The target is a YCII-related domain-containing protein from Actinomycetes, possibly just one domain of it: MKYAMLIFGDDREWSGLSPAEEQDAMKQVYDWYERWQPTGKIADGGAELQPRETAKTVRADGTGQPMISDGPYLELKEVIGAVVMLECDDIDEAARIAATWPLTAGMSALEVRPVMSREQL

The starting binder was an antibody Fv: VH: QVQLQQSGPRLVRPSQTLSLTCAISGDAKVTNTASWSWIRQSPSRGLEWLGRTYYEGRWKDDYAVSVKSRITVNPDTSRNQFTLQLNSVTPEDTALYYCARAPLVFGRPGPLFTYWGQGTLVTVSS VL: QSALTQPASVSGSPGQSITISCTGTSSDIGLSNSVSWYQQHPDKAPKVLLYEVTIQKSGVSSRFSGSKSGNTASLTISGLQAEDQADYHCSSLDRNGLVVFGGGTKLTVL

Backbone model:
Amino acid sequence: MKYAMLIFGDDREWSGLSPAEEQDAMKQVYDWYERWQPTGKIADGGAELQPRETAKTVRADGTGQPMISDGPYLELKEVIGAVVMLECDDIDEAARIAATWPLTAGMSALEVRPVMSREQL
Amino acid sequence: QVQLQQSGPRLVRPSQTLSLTCAISGDAKVTNTASWSWIRQSPSRGLEWLGRTYYEGRWKDDYAVSVKSRITVNPDTSRNQFTLQLNSVTPEDTALYYCARAPLVFGRPGPLFTYWGQGTLVTVSS
Amino acid sequence: QSALTQPASVSGSPGQSITISCTGTSSDIGLSNSVSWYQQHPDKAPKVLLYEVTIQKSGVSSRFSGSKSGNTASLTISGLQAEDQADYHCSSLDRNGLVVFGGGTKLTVL
């Protein structure tokens, strides 16, 4: 069963890291992939997102017509920065795997959610 | 630990197909989100990346432009191995051939080859 | 001809520091931080030293450090030791995500 692992952080904190701190954080990300890729628990490669100011938000206006604005949907301190897809037996396993992700400045919270299946049981 | 063990012929005649096998053992499987490459080495050209295969929803392949018309890299998940086929070889294909594994980080293969096979010296001559 | 240019050879005495350059283009070295460095002793497979320009692989001595400026990546080896005598290779990705290697550098420890 697939789970979305959504990685949140404050990209201003990430950009403020010293070169040594950034290097250490990236090393831990590579180590996380080396740990879990052989197990088959990573469903697909996911994606790392560019900073929040590169985003566009699309919303309906009061007439139902689309409106496009710059920036992320919500004005929050922490924004989505990456997504990784997991293949796990249940949500508790997915959460345990996510808990091993390096929680450093710029990657401060993760949300794990089951992916909706199109198949009927 | 991951170990890569190569096998295949050491002498191939010109115009024939060079075929090599890389068997994976240890904690990794070919079907698991890593990138599987073939790299060769010669005194005149140094290290030369030839191509790779990796799984991202389906098996994907990338090949160096210099060999793209002649190369196939195939996964064999049932035997936990992957293969190189290089068609229409010439003496210029004489080299030490390595298989190598790279991680996929955010679904992208890169130039970080963390595990290498032992190398197979292949001579192409009549 | 290799896609990335390295000096064919460098030499240094024990205890010294040396730097090996790896020059590409804006389409590879200059495009991203996907740069790795490998050490290769005779009759052995290459062993990764650094990745992402600067990150040392686990178990690699801090005497090995990396940097990049423009289209040139550099490997610096400080406190040279006899066992550092080897071939050194750089690698990068091109704009299509294909791997490219440098021509290799033979390091002699005098």

The site combined a helical stretch of the target, from Q23 to T39, with the following loop and nearby strands. The light chain lay against target Q23, M26, K27 and Y30, while CDR-H3 reached across target Y33 toward A47, V84 and W101. Numbering runs sequentially along each chain, not by an antibody scheme. All structures and binding effects here were inferred by computation, not observed.

## Variant 1: heavy-chain G107S, light-chain I55F

Heavy-chain G107 made a backbone-to-backbone hydrogen bond with target G45, and light-chain I55, in CDR-L2, rested against target Q23, M26 and K27. The variant came out far behind the start in the prediction. No reliable pose emerged. Serine may have restricted the loop, or phenylalanine may have crowded the helix.

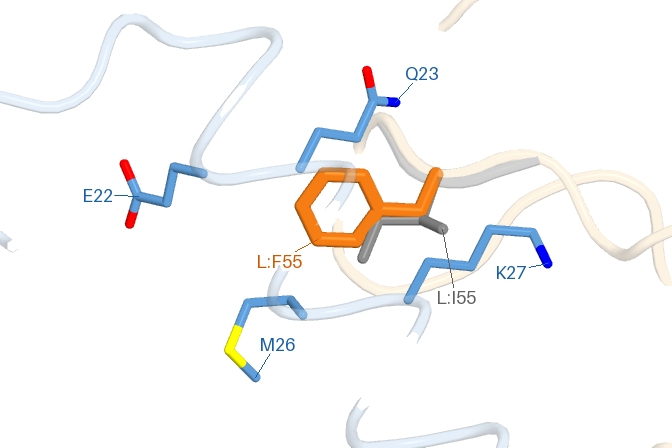
Light-chain I55F is overlaid on the earlier pose, with the old side chain gray, the new one orange and target E22, Q23, M26 and K27 blue. Throughout, dashed lines are the polar contacts of just the one model drawn; the text follows the consensus of the predictions, so the two can differ.

## Variant 2: heavy-chain A102S, light-chain I55K

Heavy-chain A102, in CDR-H3, had no consistent target contact, whereas light-chain I55 sat on the helix. The modelled interaction became much weaker, and the binder's placement was uncertain. Lysine might have been repelled by target K27, although an effect of serine on the loop remained possible.

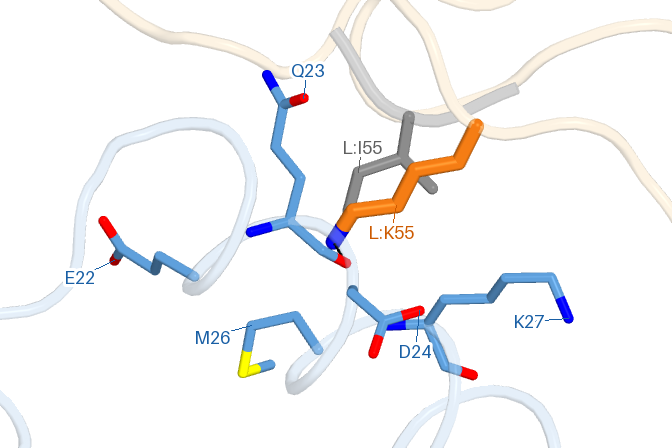
Light-chain I55K is shown with target E22, Q23, D24, M26 and K27.

## Variant 3: heavy-chain Y115F, light-chain Y51D

Heavy-chain Y115 made no lasting contact, but light-chain Y51, a framework residue, leaned on target Y30. Together the edits were predicted to be very harmful, leaving no dependable pose. I suspect the exchange of an aromatic partner for a short, charged one, though the two edits were not separated.

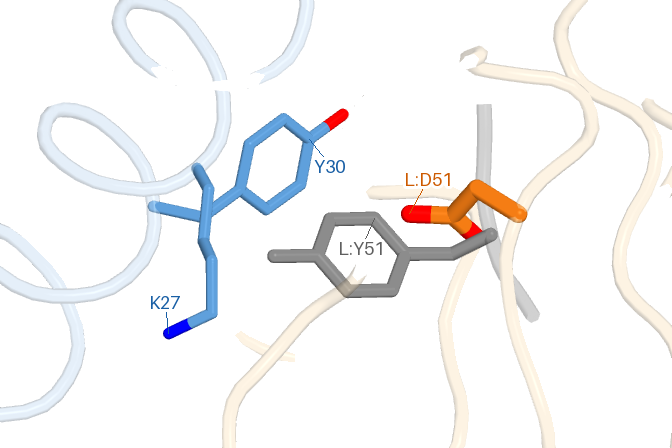
Light-chain Y51D is superposed on the earlier pose beside target K27 and Y30.

## Variant 4: heavy-chain E56H, light-chain I55S

Heavy-chain E56, in CDR-H2, only grazed target D44, while light-chain I55 covered the helix around target M26. This pair fell far behind in the prediction, with no trustworthy contacts to inspect. Serine would offer much less nonpolar surface than isoleucine, which may have contributed.

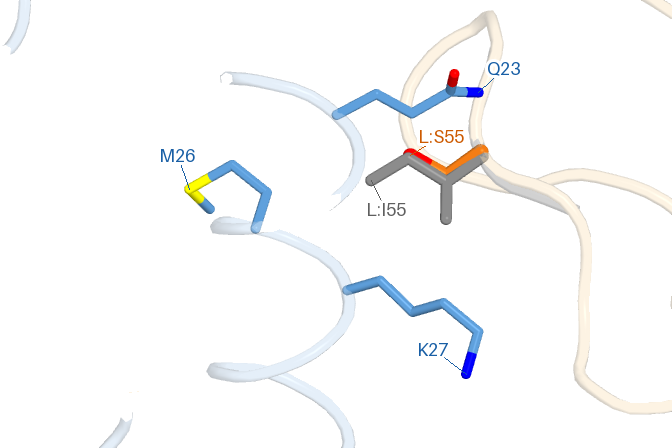
Light-chain I55S is laid onto the earlier pose with target Q23, M26 and K27.

## Variant 5: heavy-chain E56I, light-chain Y51R

These edits replaced heavy-chain E56, at the edge of target D44, and the light-chain ring against target Y30. The modelled interaction weakened sharply, and the complex had no clear arrangement. Arginine, like aspartate, may have been a poor substitute for ring packing.

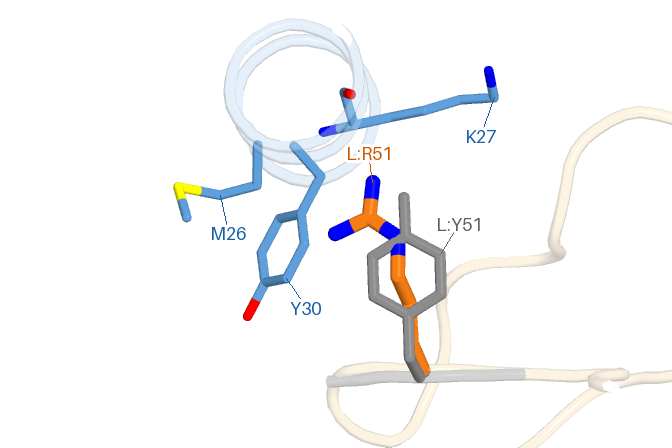
Light-chain Y51R is overlaid on the earlier pose near target M26, K27 and Y30.

## Variant 6: heavy-chain T33Y, light-chain I55Q

Heavy-chain T33, in CDR-H1, nestled against target Q37 and I42, and light-chain I55 met the other end of the helical stretch. The prediction put this variant far behind and could not place it with confidence. Tyrosine may have been too large for its space, or glutamine too polar beside target M26.

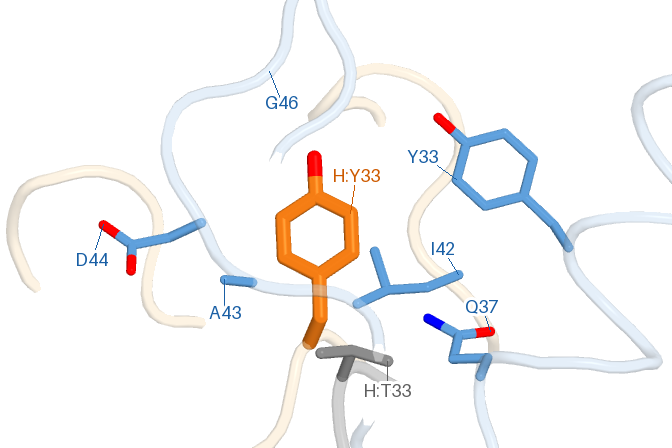
Heavy-chain T33Y appears among target Y33, Q37, I42, A43, D44 and G46.

## Variant 7: heavy-chain T33A, light-chain Y51K

Heavy-chain T33 touched target Q37 and I42, and light-chain Y51 touched target Y30. Replacing both was predicted to do severe harm, and the pose was unresolved. Alanine may have left a gap, while lysine again put a charge where a ring had been.

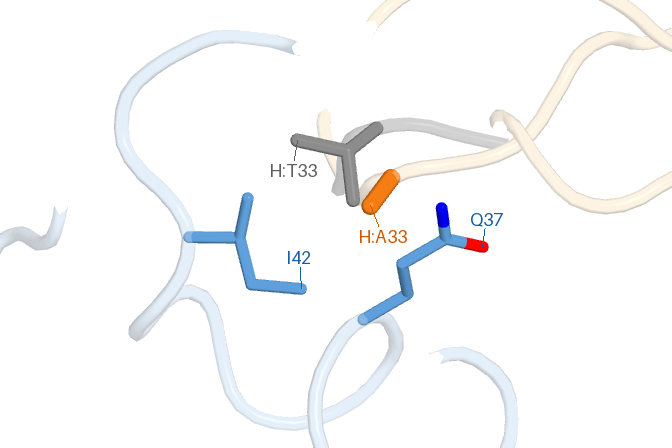
Heavy-chain T33A is superposed on the earlier pose with target Q37 and I42.

## Variant 8: light-chain T54E/I55H

In CDR-L2, T54 had a backbone hydrogen bond with target Q23, and its neighbour I55 contacted target Q23, M26 and K27. The result was a much weaker modelled interaction without a reliable geometry. Adding charge and polarity may have spoiled this loop's fit to the helix.

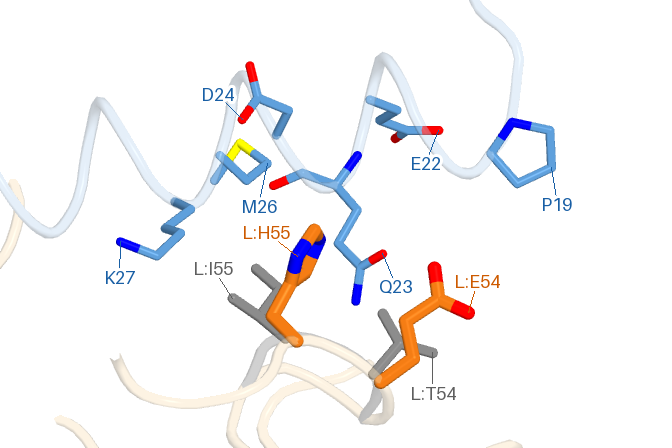
Light-chain T54E/I55H is laid onto the earlier pose beside target P19, E22, Q23, D24, M26 and K27.

## Variant 9: heavy-chain F106E, light-chain I55V

Heavy-chain F106 sat among target V29, A47, E48, A82, V84 and W101, with a backbone hydrogen bond to target Y33. Light-chain I55 lay on the helix. The variant came out far behind in the prediction and gave no credible pose. A carboxylate in a largely hydrophobic pocket, next to target E48, seemed a likelier cause than the conservative valine, but neither was tested alone.

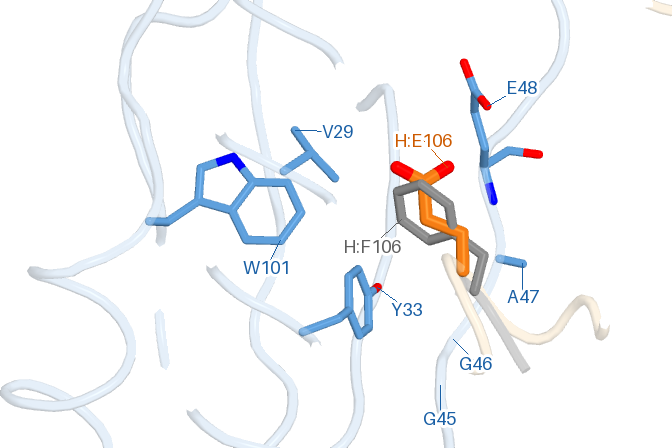
Heavy-chain F106E is shown with target V29, Y33, G45, G46, A47, E48 and W101.

## Variant 10: heavy-chain P103Y/L104W

Heavy-chain P103 brushed target E34 and Q37, and heavy-chain L104 formed a backbone hydrogen bond with that glutamine. The edits were predicted to be strongly harmful, so the start remained the working design. With the pose uncertain, I can only suggest that losing proline and adding two large rings distorted CDR-H3.

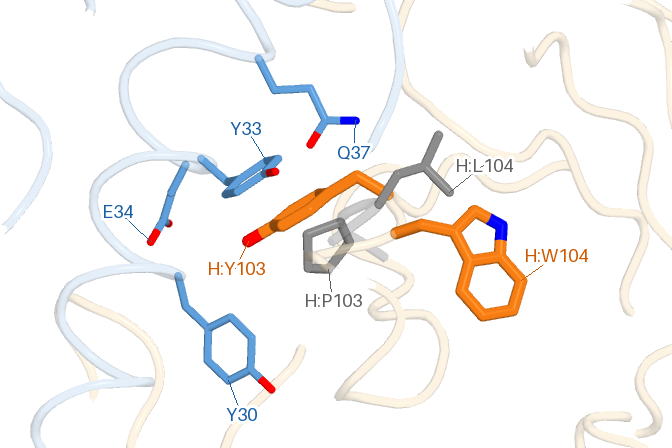
Heavy-chain P103Y/L104W appears beside target Y30, Y33, E34 and Q37.

## Variant 11: heavy-chain N32S/T33S

Heavy-chain N32 had no persistent partner, while heavy-chain T33 lay against target Q37 and I42. This variant came out ahead in the prediction and became the working design. Heavy-chain S32 lightly touched target Q37 and P38, and heavy-chain S33 kept the packing with Q37 and added a backbone hydrogen bond to it, but no longer met I42. Smaller polar side chains may have let CDR-H1 settle closer to the helix end.

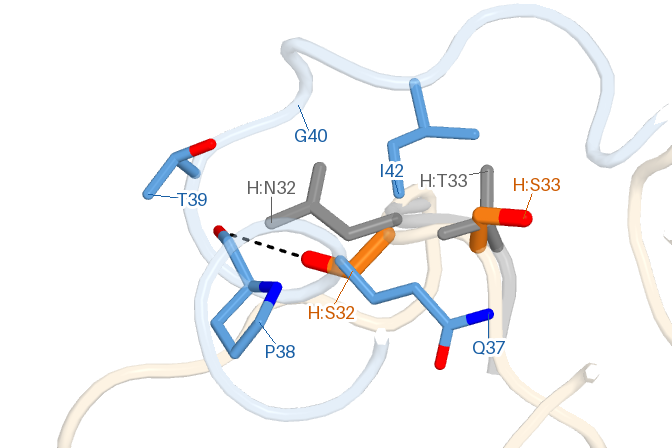
Heavy-chain N32S/T33S is shown with target Q37, P38, T39, G40 and I42.

## Variant 12: heavy-chain S33T/A34G

Heavy-chain S33, which engaged target Q37, returned to threonine, and heavy-chain A34, which had no regular contact, became glycine. The modelled interaction got stronger, and both edits were kept alongside N32S.

The threonine packed against target Q37 and P38, and the glycine skimmed Q37. Elsewhere, heavy-chain Y55 gained packing with target D44, heavy-chain G57 gained a backbone hydrogen bond to it, and light-chain S58 hydrogen-bonded to target K27. Heavy-chain F106 lost contact with target V29, and heavy-chain G107 lost its bond to target G45. Such scattered changes suggested that the whole Fv had shifted, perhaps helped by glycine's flexibility.

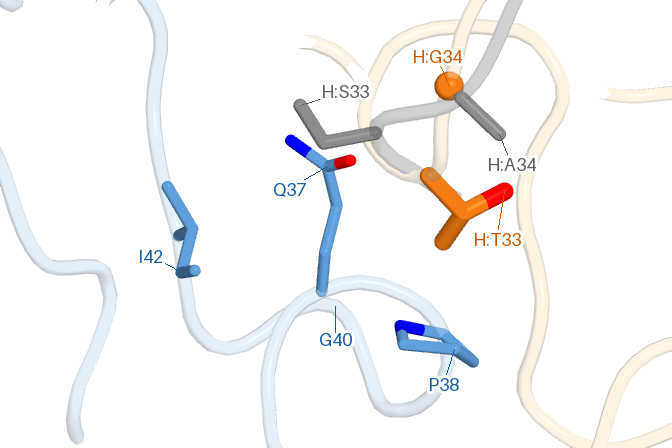
Heavy-chain S33T/A34G appears with target Q37, P38, G40 and I42.

## Variant 13: heavy-chain P109L/G110T

Neither of these CDR-H3 residues had a stable contact with the target. The edits were predicted to be helpful and joined the working design.

The leucine still had no steady partner, and the threonine only grazed target Y30. Around target P38, however, heavy-chain A28 gained packing, and heavy-chain K29 and S32 hydrogen-bonded to the proline's backbone. Heavy-chain T33 lost its P38 contact, and heavy-chain R101 gave up a salt bridge with target E34 and a hydrogen bond to target Q37. Contacts at the edited positions did not explain the gain, so an indirect effect on loop shape seemed plausible.

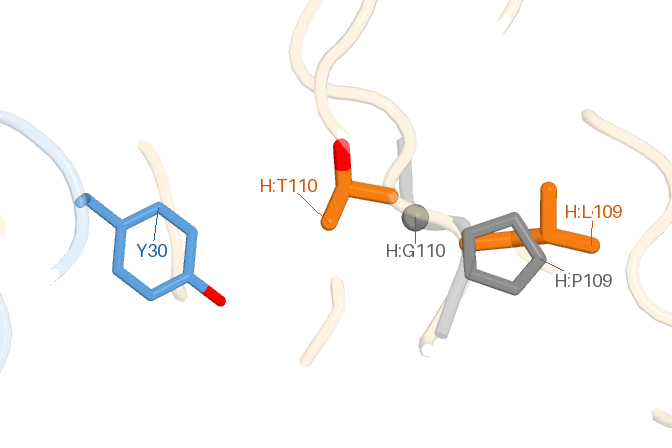
Heavy-chain P109L/G110T is shown with target Y30.

## Variant 14: heavy-chain F106T, light-chain Q56R

In the working design, heavy-chain F106 filled its pocket, once more including target V29, and light-chain Q56 just reached target K27. The modelled interaction got far weaker, and neither edit was kept.

The new threonine retained only the contact with target E48, while the arginine remained marginal at K27. Heavy-chain T110 gained packing and a hydrogen bond with target Y30, heavy-chain L112 met target E34, and heavy-chain E56 lost its packing with target D44. The emptied pocket was the likeliest cause, consistent with F106E, although both came with a second edit.

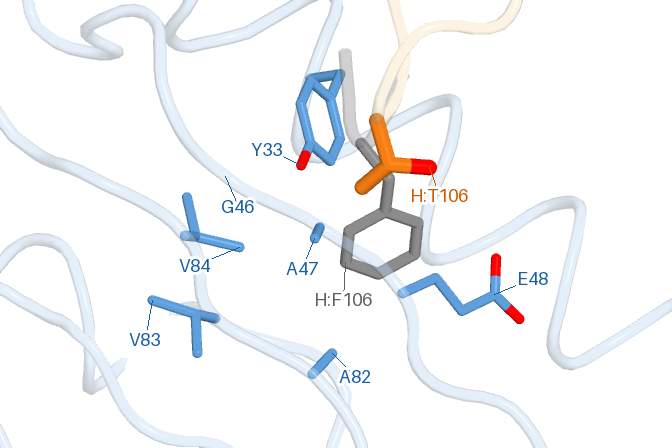
Heavy-chain F106T appears among target Y33, G46, A47, E48, A82, V83 and V84.

## What the predictions favor

The best design was variant 13, far ahead of the start in the prediction, with the net heavy-chain edits N32S/A34G/P109L/G110T: VH: QVQLQQSGPRLVRPSQTLSLTCAISGDAKVTSTGSWSWIRQSPSRGLEWLGRTYYEGRWKDDYAVSVKSRITVNPDTSRNQFTLQLNSVTPEDTALYYCARAPLVFGRLTPLFTYWGQGTLVTVSS VL: QSALTQPASVSGSPGQSITISCTGTSSDIGLSNSVSWYQQHPDKAPKVLLYEVTIQKSGVSSRFSGSKSGNTASLTISGLQAEDQADYHCSSLDRNGLVVFGGGTKLTVL

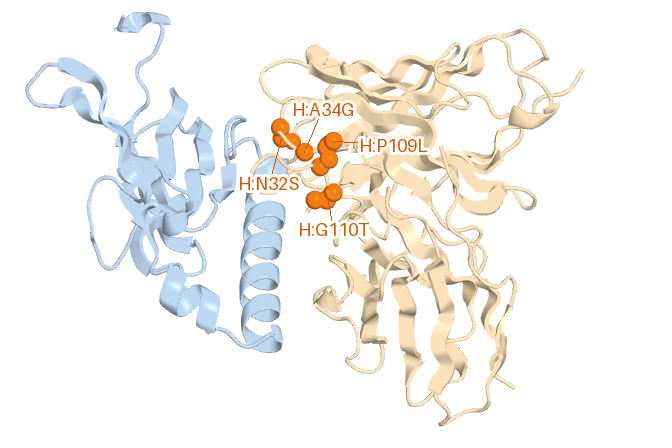
The final complex shows the target in pale blue and the binder in pale orange, with side chains that differ from the start as orange spheres.

The predictions favor a large hydrophobic ring at heavy-chain 106, seated among target V29, A47, A82, V84 and W101. Along the helix, they favor an aromatic residue at light-chain 51 against target Y30, which heavy-chain V105 and L112 and light-chain E52 also contacted, and isoleucine at light-chain 55 against target Q23, M26 and K27. Near target Q37 and P38, they favor small residues at heavy-chain 32 to 34, with serine and threonine supplying hydrogen bonds. Leucine and threonine at heavy-chain 109 and 110 are favored as a pair. In the final model, CDR-H2 also met target D44, and salt bridges joined heavy-chain R108 to target E48 and light-chain K57 to target E34.

Because every edit came with a partner, the preferences at single positions remain inferences. With that limit, the predictions argue against small or charged residues at heavy-chain 106, charge at light-chain 51, replacing light-chain I55, and bulky rings at heavy-chain 33, 103 and 104.